Interviewer: A tyrosine on a loop stands out at this site on our target, a periplasmic binding protein domain-containing protein from Pseudoalteromonas.

The target sequence is: MIKKLFVAMAFSVCSVKVSAADSINVLFVNPSLPGEPFWHRVQGATEAAAEQLGIRLNVIYGEGNRIIQLSELTKYLNYRATPDYVILINYPGGAEESLRLLEKYEINHITLEQTISGPEKLAIGNPKEIYKYWLGELHHDNDKAGYVLAKQLYLQAKSKGHKEIYPVAINGHYGTESDIRSGGASRFFAEVGVALQQTVYAGWSKEQAFEKTKKLLSRYPKTNLIWCASDLMAMGALTAAGENNNRAVFGGFDWLNDTFELIRDDDLHASVGGHFMMGAWALVSIYDHHNGHSYWQNNSELAFDLMVLTKENLDSYHWIKSAKNWHSIDYKAMSLIDKPDARYQFSPKLLRKTRQN

The starting minibinder, 87 residues long, is: RYISRLFLFDQLYELADEIINVLDDGDPEKAVKAREKFFKYVKKFIKELKDDDSDSDDEEDYKKYFKEFKKFVKKIMKKLSRLYKRR

Backbone model:
Amino acid sequence: MIKKLFVAMAFSVCSVKVSAADSINVLFVNPSLPGEPFWHRVQGATEAAAEQLGIRLNVIYGEGNRIIQLSELTKYLNYRATPDYVILINYPGGAEESLRLLEKYEINHITLEQTISGPEKLAIGNPKEIYKYWLGELHHDNDKAGYVLAKQLYLQAKSKGHKEIYPVAINGHYGTESDIRSGGASRFFAEVGVALQQTVYAGWSKEQAFEKTKKLLSRYPKTNLIWCASDLMAMGALTAAGENNNRAVFGGFDWLNDTFELIRDDDLHASVGGHFMMGAWALVSIYDHHNGHSYWQNNSELAFDLMVLTKENLDSYHWIKSAKNWHSIDYKAMSLIDKPDARYQFSPKLLRKTRQN
Amino acid sequence: RYISRLFLFDQLYELADEIINVLDDGDPEKAVKAREKFFKYVKKFIKELKDDDSDSDDEEDYKKYFKEFKKFVKKIMKKLSRLYKRR
Repeated sequence: MIKKLFVAMAFSVCSVKVSAADSINVLFVNPSLPGEPFWHRVQGATEAAAEQLGIRLNVIYGEGNRIIQLSELTKYLNYRATPDYVILINYPGGAEESLRLLEKYEINHITLEQTISGPEKLAIGNPKEIYKYWLGELHHDNDKAGYVLAKQLYLQAKSKGHKEIYPVAINGHYGTESDIRSGGASRFFAEVGVALQQTVYAGWSKEQAFEKTKKLLSRYPKTNLIWCASDLMAMGALTAAGENNNRAVFGGFDWLNDTFELIRDDDLHASVGGHFMMGAWALVSIYDHHNGHSYWQNNSELAFDLMVLTKENLDSYHWIKSAKNWHSIDYKAMSLIDKPDARYQFSPKLLRKTRQN
Repeated sequence: RYISRLFLFDQLYELADEIINVLDDGDPEKAVKAREKFFKYVKKFIKELKDDDSDSDDEEDYKKYFKEFKKFVKKIMKKLSRLYKRR
């Protein structure tokens, strides 16, 4: 009886201490609406990692609006418990305000992607320069990714028997990461002596990509390669091309749910992706930082790798389509807490290596 | 103060989207009007940045930001001028 009571008291004390010591509170700022296909997947993967890592994750939404994102963040910080960390994107035109707000509250934060360019990038600087609580930025090589997608589509267009290649590009917003992606595509086409006919901007919107593609195909009726900065815009382009697109090749980014079947059905020919995991990978790095790992002290950037999804490797990665399988990934195995000299090697290949059946 | 700059950036990005749509369409007549509208707004934006000095204690940051903003504006104006000259 006494030993049972002592064990119960010790377990109760250990539970409280473990809960308090391991309870990391993270705010994830989703820049979009809840139903936006890419960010819905980023959030879902982040939630799966949070559950496994014992992280308490809260979410707010910017609704695709820089003013709403700042307002929702301000409201959260004023009326809710201060999080230990914030994960956000630097929303173009609002990055300085968001970073200044988080600096005022002295909240460690990590930004996803490299969305800020031009004058605004100079105003906000790099992590830890102006904003000391800005720990770092998770990003991938957008130029290389754009290049690799263009190369993959070019090779597939050639294998379909096209002697001459007439490409167009469909970007998201001007002055953002999509320009870096299309820069890589343009570099590839220049290397193979192919003129990129036009790059247009469809605002990451399927509907705008549909309308812009209709105009492009009317203006350039020989178009046989449509490079898109996202899968959602590639789906708009497919719809716009209609039945006349069975000779053309289409490619995008993101590995959306529908992307996998579109590639299986030979409607979409390539998609560069895996970055829907970037929120989950940010949480692994936060877990390590909170437990004393110095990666973010010694670094301001965390580069991760993407992969080209095609019909040839589809079966190896098809399982990642389903959100239920994101809970089967061993996120703790990605931690460097016991490997102080190692570097993160976040990539789609790591997801396969750490998959638990 | 910072909310005022947020609204200025929001208006600038909305105008940039309008100009990008004109560039994408390739319509020289619309490019003339878009160039005039963009130039007018850039002048307003610069004036409002200069007038909002109460929270800008760092004159060097203002000059650096202004120089880079001018580079951005020049790139847009160059694209619009190229489209205009095609007519």

How do they meet?

Designer: That tyrosine, Y174, lies against binder I20 from helix 1 and F72 and I76 from helix 3. Helix 1 also forms salt bridges with target R66, K212 and K215. All structures and effects on binding here are computed, not measured.

Interviewer: Each step starts from the best design so far, the parent sequence. What would you expect F72Y to do to binding, if anything?

Designer: Probably weaken it greatly. Binder F72 rests against target Y174, and the variant cannot be placed on the target with confidence. Tyrosine adds only a hydroxyl, so I infer that this spot lacks either room or a hydrogen-bond partner for it.

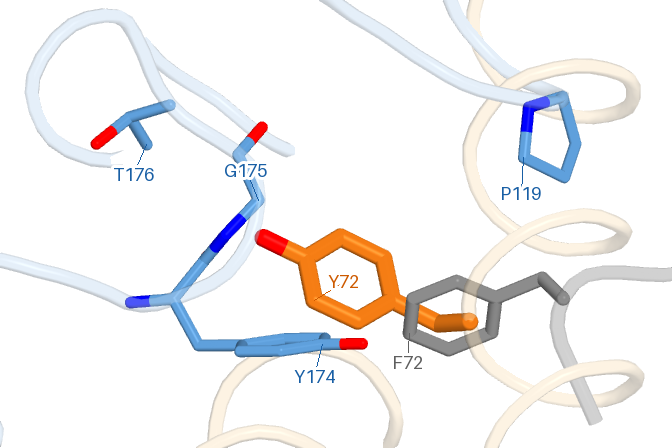
F72Y overlaid on the parent's pose near target Y174 and G175, with the old side chain gray, the new one orange and target residues blue. Throughout, dashed lines are the polar contacts of just the one model drawn; the description keeps to bonds found in a majority of the models.

Interviewer: Do N21S, Y65M and K71E together leave binding unchanged?

Designer: No, predicted binding drops sharply, and no reliable complex emerges. In the parent sequence, N21 hydrogen-bonds to target K212, Y65 leans on target P119, and K71 has no lasting contact. Serine may be too short, or methionine a poor substitute for a ring against proline, but the effects cannot be separated.

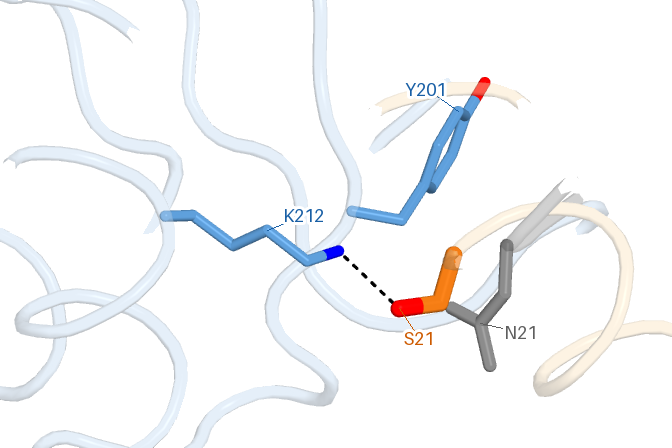
N21S with target Y201 and K212.

Interviewer: Will K64V let the binder engage the target more strongly?

Designer: No, about as strongly, by prediction. The helix 3 lysine only grazes target L122, while valine settles against it. That small hydrophobic contact apparently adds little, and the parent sequence stays.

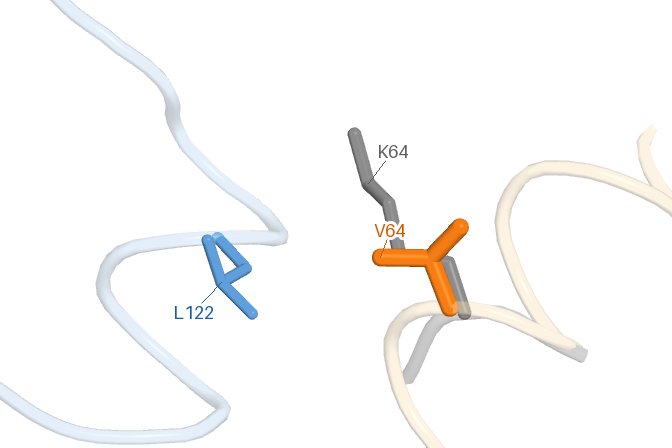
K64V with target L122.

Interviewer: What do you expect from Y2W, G26W and K79E together?

Designer: Probably much weaker binding. Binder Y2, in a loop, lies against target R100, while binder G26 and K79 skim target R219 and Y174, respectively. The variant has no dependable placement. Two bulky rings, a lost flexible glycine and a reversed charge leave several possible causes.

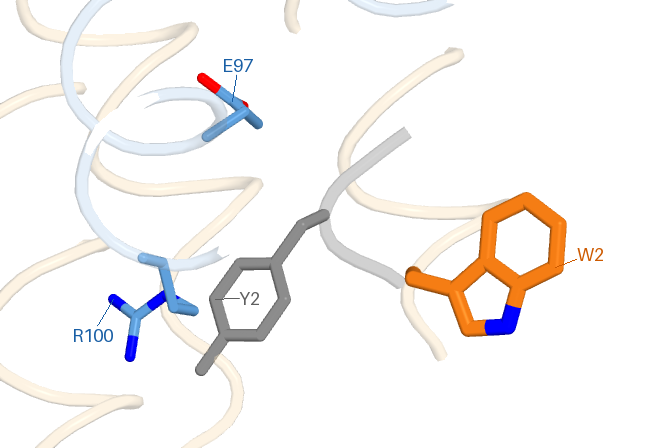
Y2W overlaid on the parent's pose near target E97 and R100.

Interviewer: Does K75R leave binding unchanged?

Designer: Yes, essentially unchanged in the prediction. The helix 3 lysine has no steady partner, whereas arginine hydrogen-bonds to target Y174. Binder R5 also comes near target R100, and repulsion between those positive charges might offset the gain. The mutation is not kept.

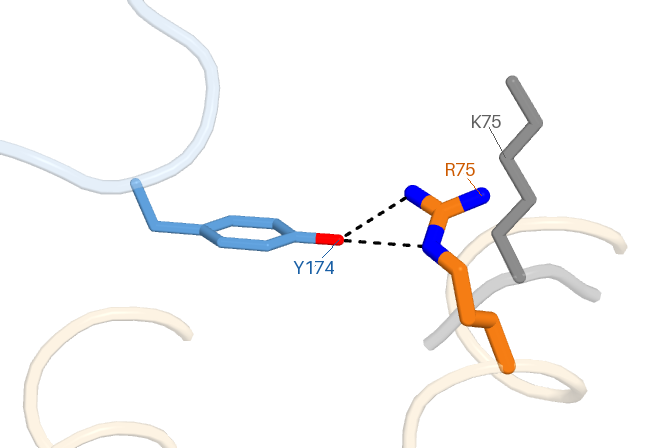
K75R with target Y174.

Interviewer: Will D61M make the binder hold on more strongly?

Designer: Yes, it is predicted to. The helix 3 aspartate makes no lasting contact, but methionine reaches target A123, and its flexible, nonpolar chain plausibly suits alanine's methyl group. Elsewhere, binder R5 gains a salt bridge with target E97, though close to target R100, and binder Y13 leaves target G93. D61M joins the parent sequence.

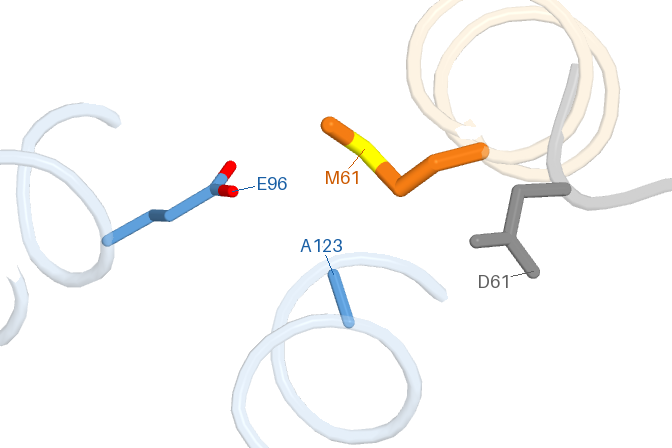
D61M near target E96 and A123, with the old binder overlaid on the new pose.

Interviewer: What should Y13T do to the strength of binding?

Designer: Probably weaken it severely. Binder Y13, on helix 1, lies against target R66 and P92, and with threonine no convincing bound arrangement appears. A broad ring can cover arginine and proline surfaces that a short, branched side chain presumably cannot reach.

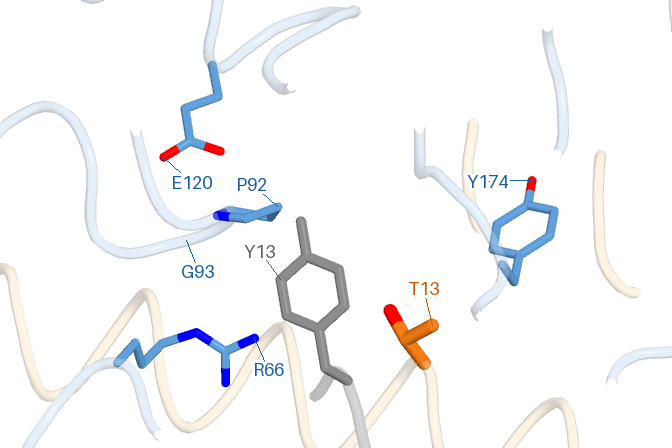
Y13T overlaid on the parent's pose near target R66, P92 and Y174.

Interviewer: Is binding unchanged by D17S, D58S and Y62L together?

Designer: No, computed binding falls steeply, leaving the binder's position uncertain. Binder D17 only brushes target H173, and binder D58 and Y62 have no steady target partners, so the contacts do not explain this loss.

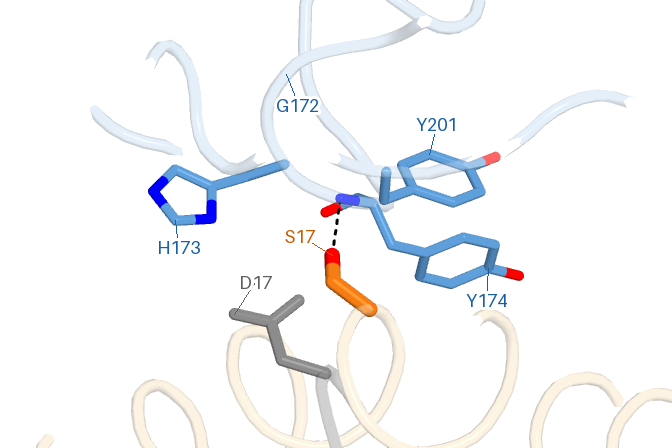
D17S with target H173, Y174 and Y201.

Interviewer: Will F9Y, D17Y and E68F let the binder engage more strongly?

Designer: No, less strongly, the prediction says. Binder position 9 keeps target G93 and adds R66 and P92. Binder Y17 hydrogen-bonds to the backbone of target G203, and F68 meets target P119 as the glutamate did. However, binder L6, Y13 and Y65 lose their packing with target E97, P92 and P119, respectively. The larger side chains may displace useful neighbours, though none can be blamed individually.

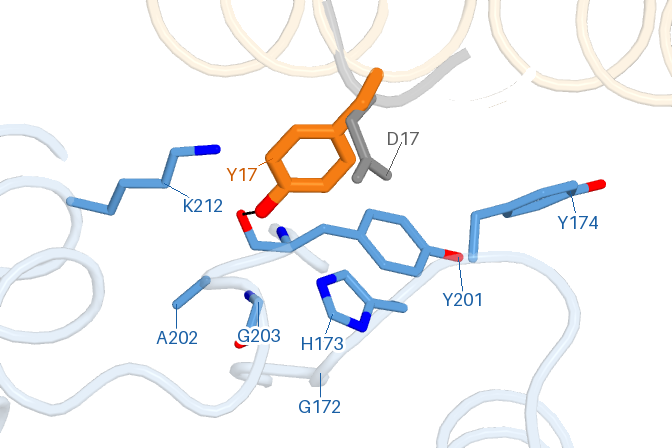
D17Y with target H173, Y201 and G203.

Interviewer: What would you expect of K75R now that the parent sequence carries M61?

Designer: Probably weaker binding. This time arginine merely grazes target Y174. Binder D10 and Y13 gain contacts, including a hydrogen bond from Y13 to target E120, but binder Y2 loses its packing and R5 its salt bridge with target E97, and binder D24 loses packing against target K212. A mutation's effect evidently depends on the surrounding sequence.

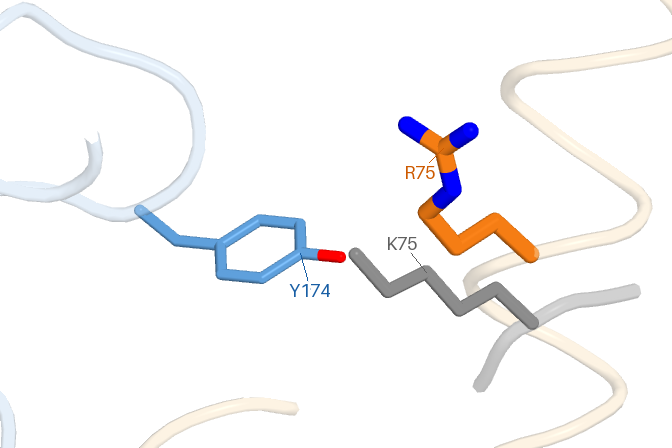
K75R near target Y174, with the old binder overlaid on the new pose.

Interviewer: Does Y2W alone leave binding unchanged?

Designer: No, modelled binding goes down. Binder Y2 now lies against target E97 and R100 and hydrogen-bonds to the latter. Tryptophan keeps target E97 but exchanges R100 for L70, and binder D24 again loses packing against target K212. The new hydrophobic contact seems not to repay those losses.

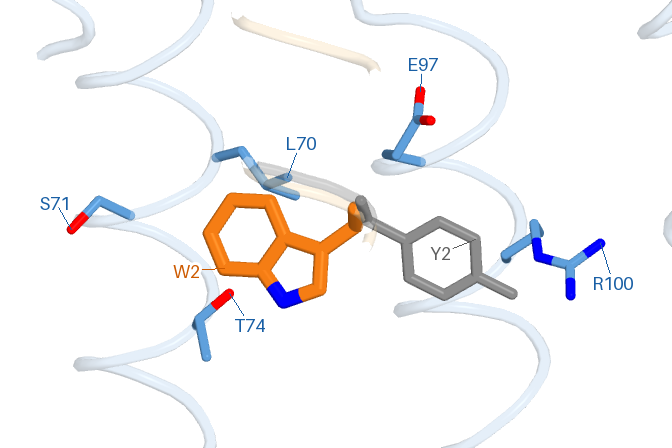
Y2W with target L70, E97 and R100.

Interviewer: Will K64V, K75R and I76Q together give a stronger grip?

Designer: Yes, a stronger one is predicted. Binder V64 rests on target P119, as K64 does in this parent sequence. Position 75 has no steady contact before or after, and Q76 lightly touches target T199, whereas I76 by now has no regular partner. Binder M61 gains target P119 and binder L83 gains target R219, while Y2 loses its packing and R5 its bridge to target E97. Helix 3 may be seating better, but no single mutation earns the credit. All three are carried forward.

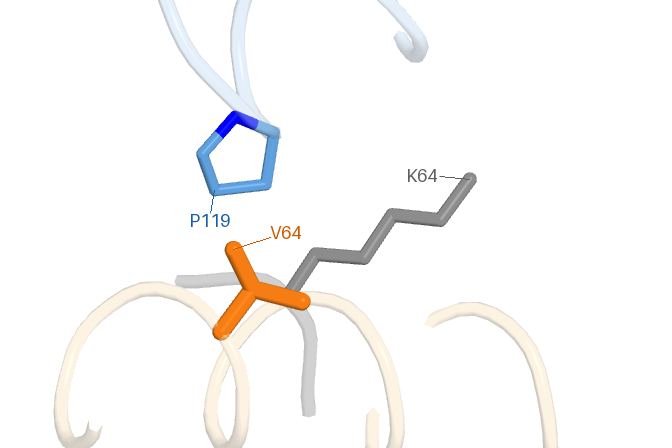
K64V near target P119, with the old binder overlaid on the new pose.

Interviewer: What, if anything, would K79N do to binding?

Designer: Probably strengthen it, and it is kept. Binder K79 now skims target L196 and Q197, while asparagine makes no lasting contact. The contacts offer no clear reason for the gain.

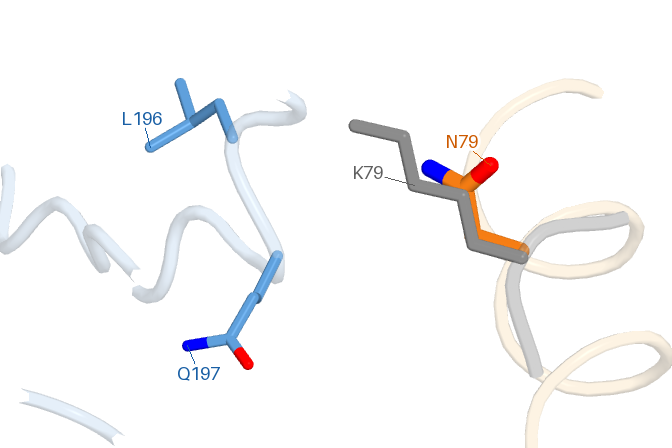
K79N with target L196 and Q197.

Interviewer: Which design comes out best overall?

Designer: The one carrying D61M, K64V, K75R, I76Q and K79N, which is predicted to bind far better than the start, with a confidently modelled interface.

Its sequence is: RYISRLFLFDQLYELADEIINVLDDGDPEKAVKAREKFFKYVKKFIKELKDDDSDSDDEEMYKVYFKEFKKFVKRQMKNLSRLYKRR

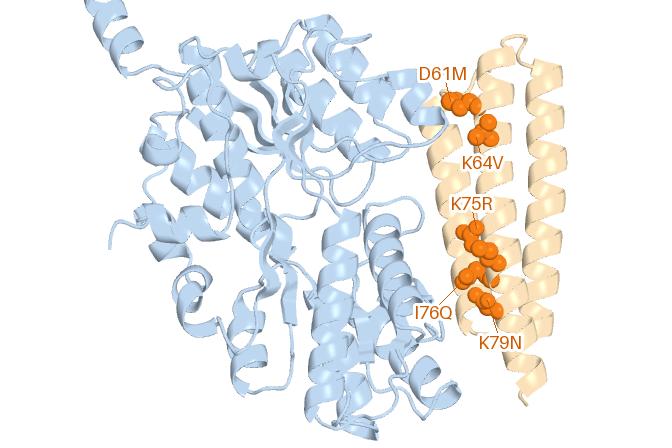
The final complex, with the target pale blue, the binder pale orange and side chains that differ from the start as orange spheres.

Interviewer: So what does this target want from a binder?

Designer: The predictions favor a helix 1 that combines packing with acidic side chains. Hydrophobic L6 and F7 cover target I67, F9 meets target G93, aromatic Y13 spans target R66, P92 and Y174, and I20 sits against target Y174 and Y201. Binder D10, D24 and D25 pair with target R66, K212 and K215, respectively, while N21 hydrogen-bonds to target K212 and R5 bridges to target E96. Of these binder positions, only Y13 is tested alone.

On helix 3, they favor nonpolar surface around target P119, supplied by binder M61, V64 and Y65, and phenylalanines at 69 and 72 against target Y174. Binder L83 extends the packing to target R219 and Y220, and binder position 79 does better with asparagine than with lysine.

In the binder, they argue against a hydroxyl on F72, a small threonine in place of Y13, tryptophan at position 2, and added bulk whose new contacts come at the expense of established ones.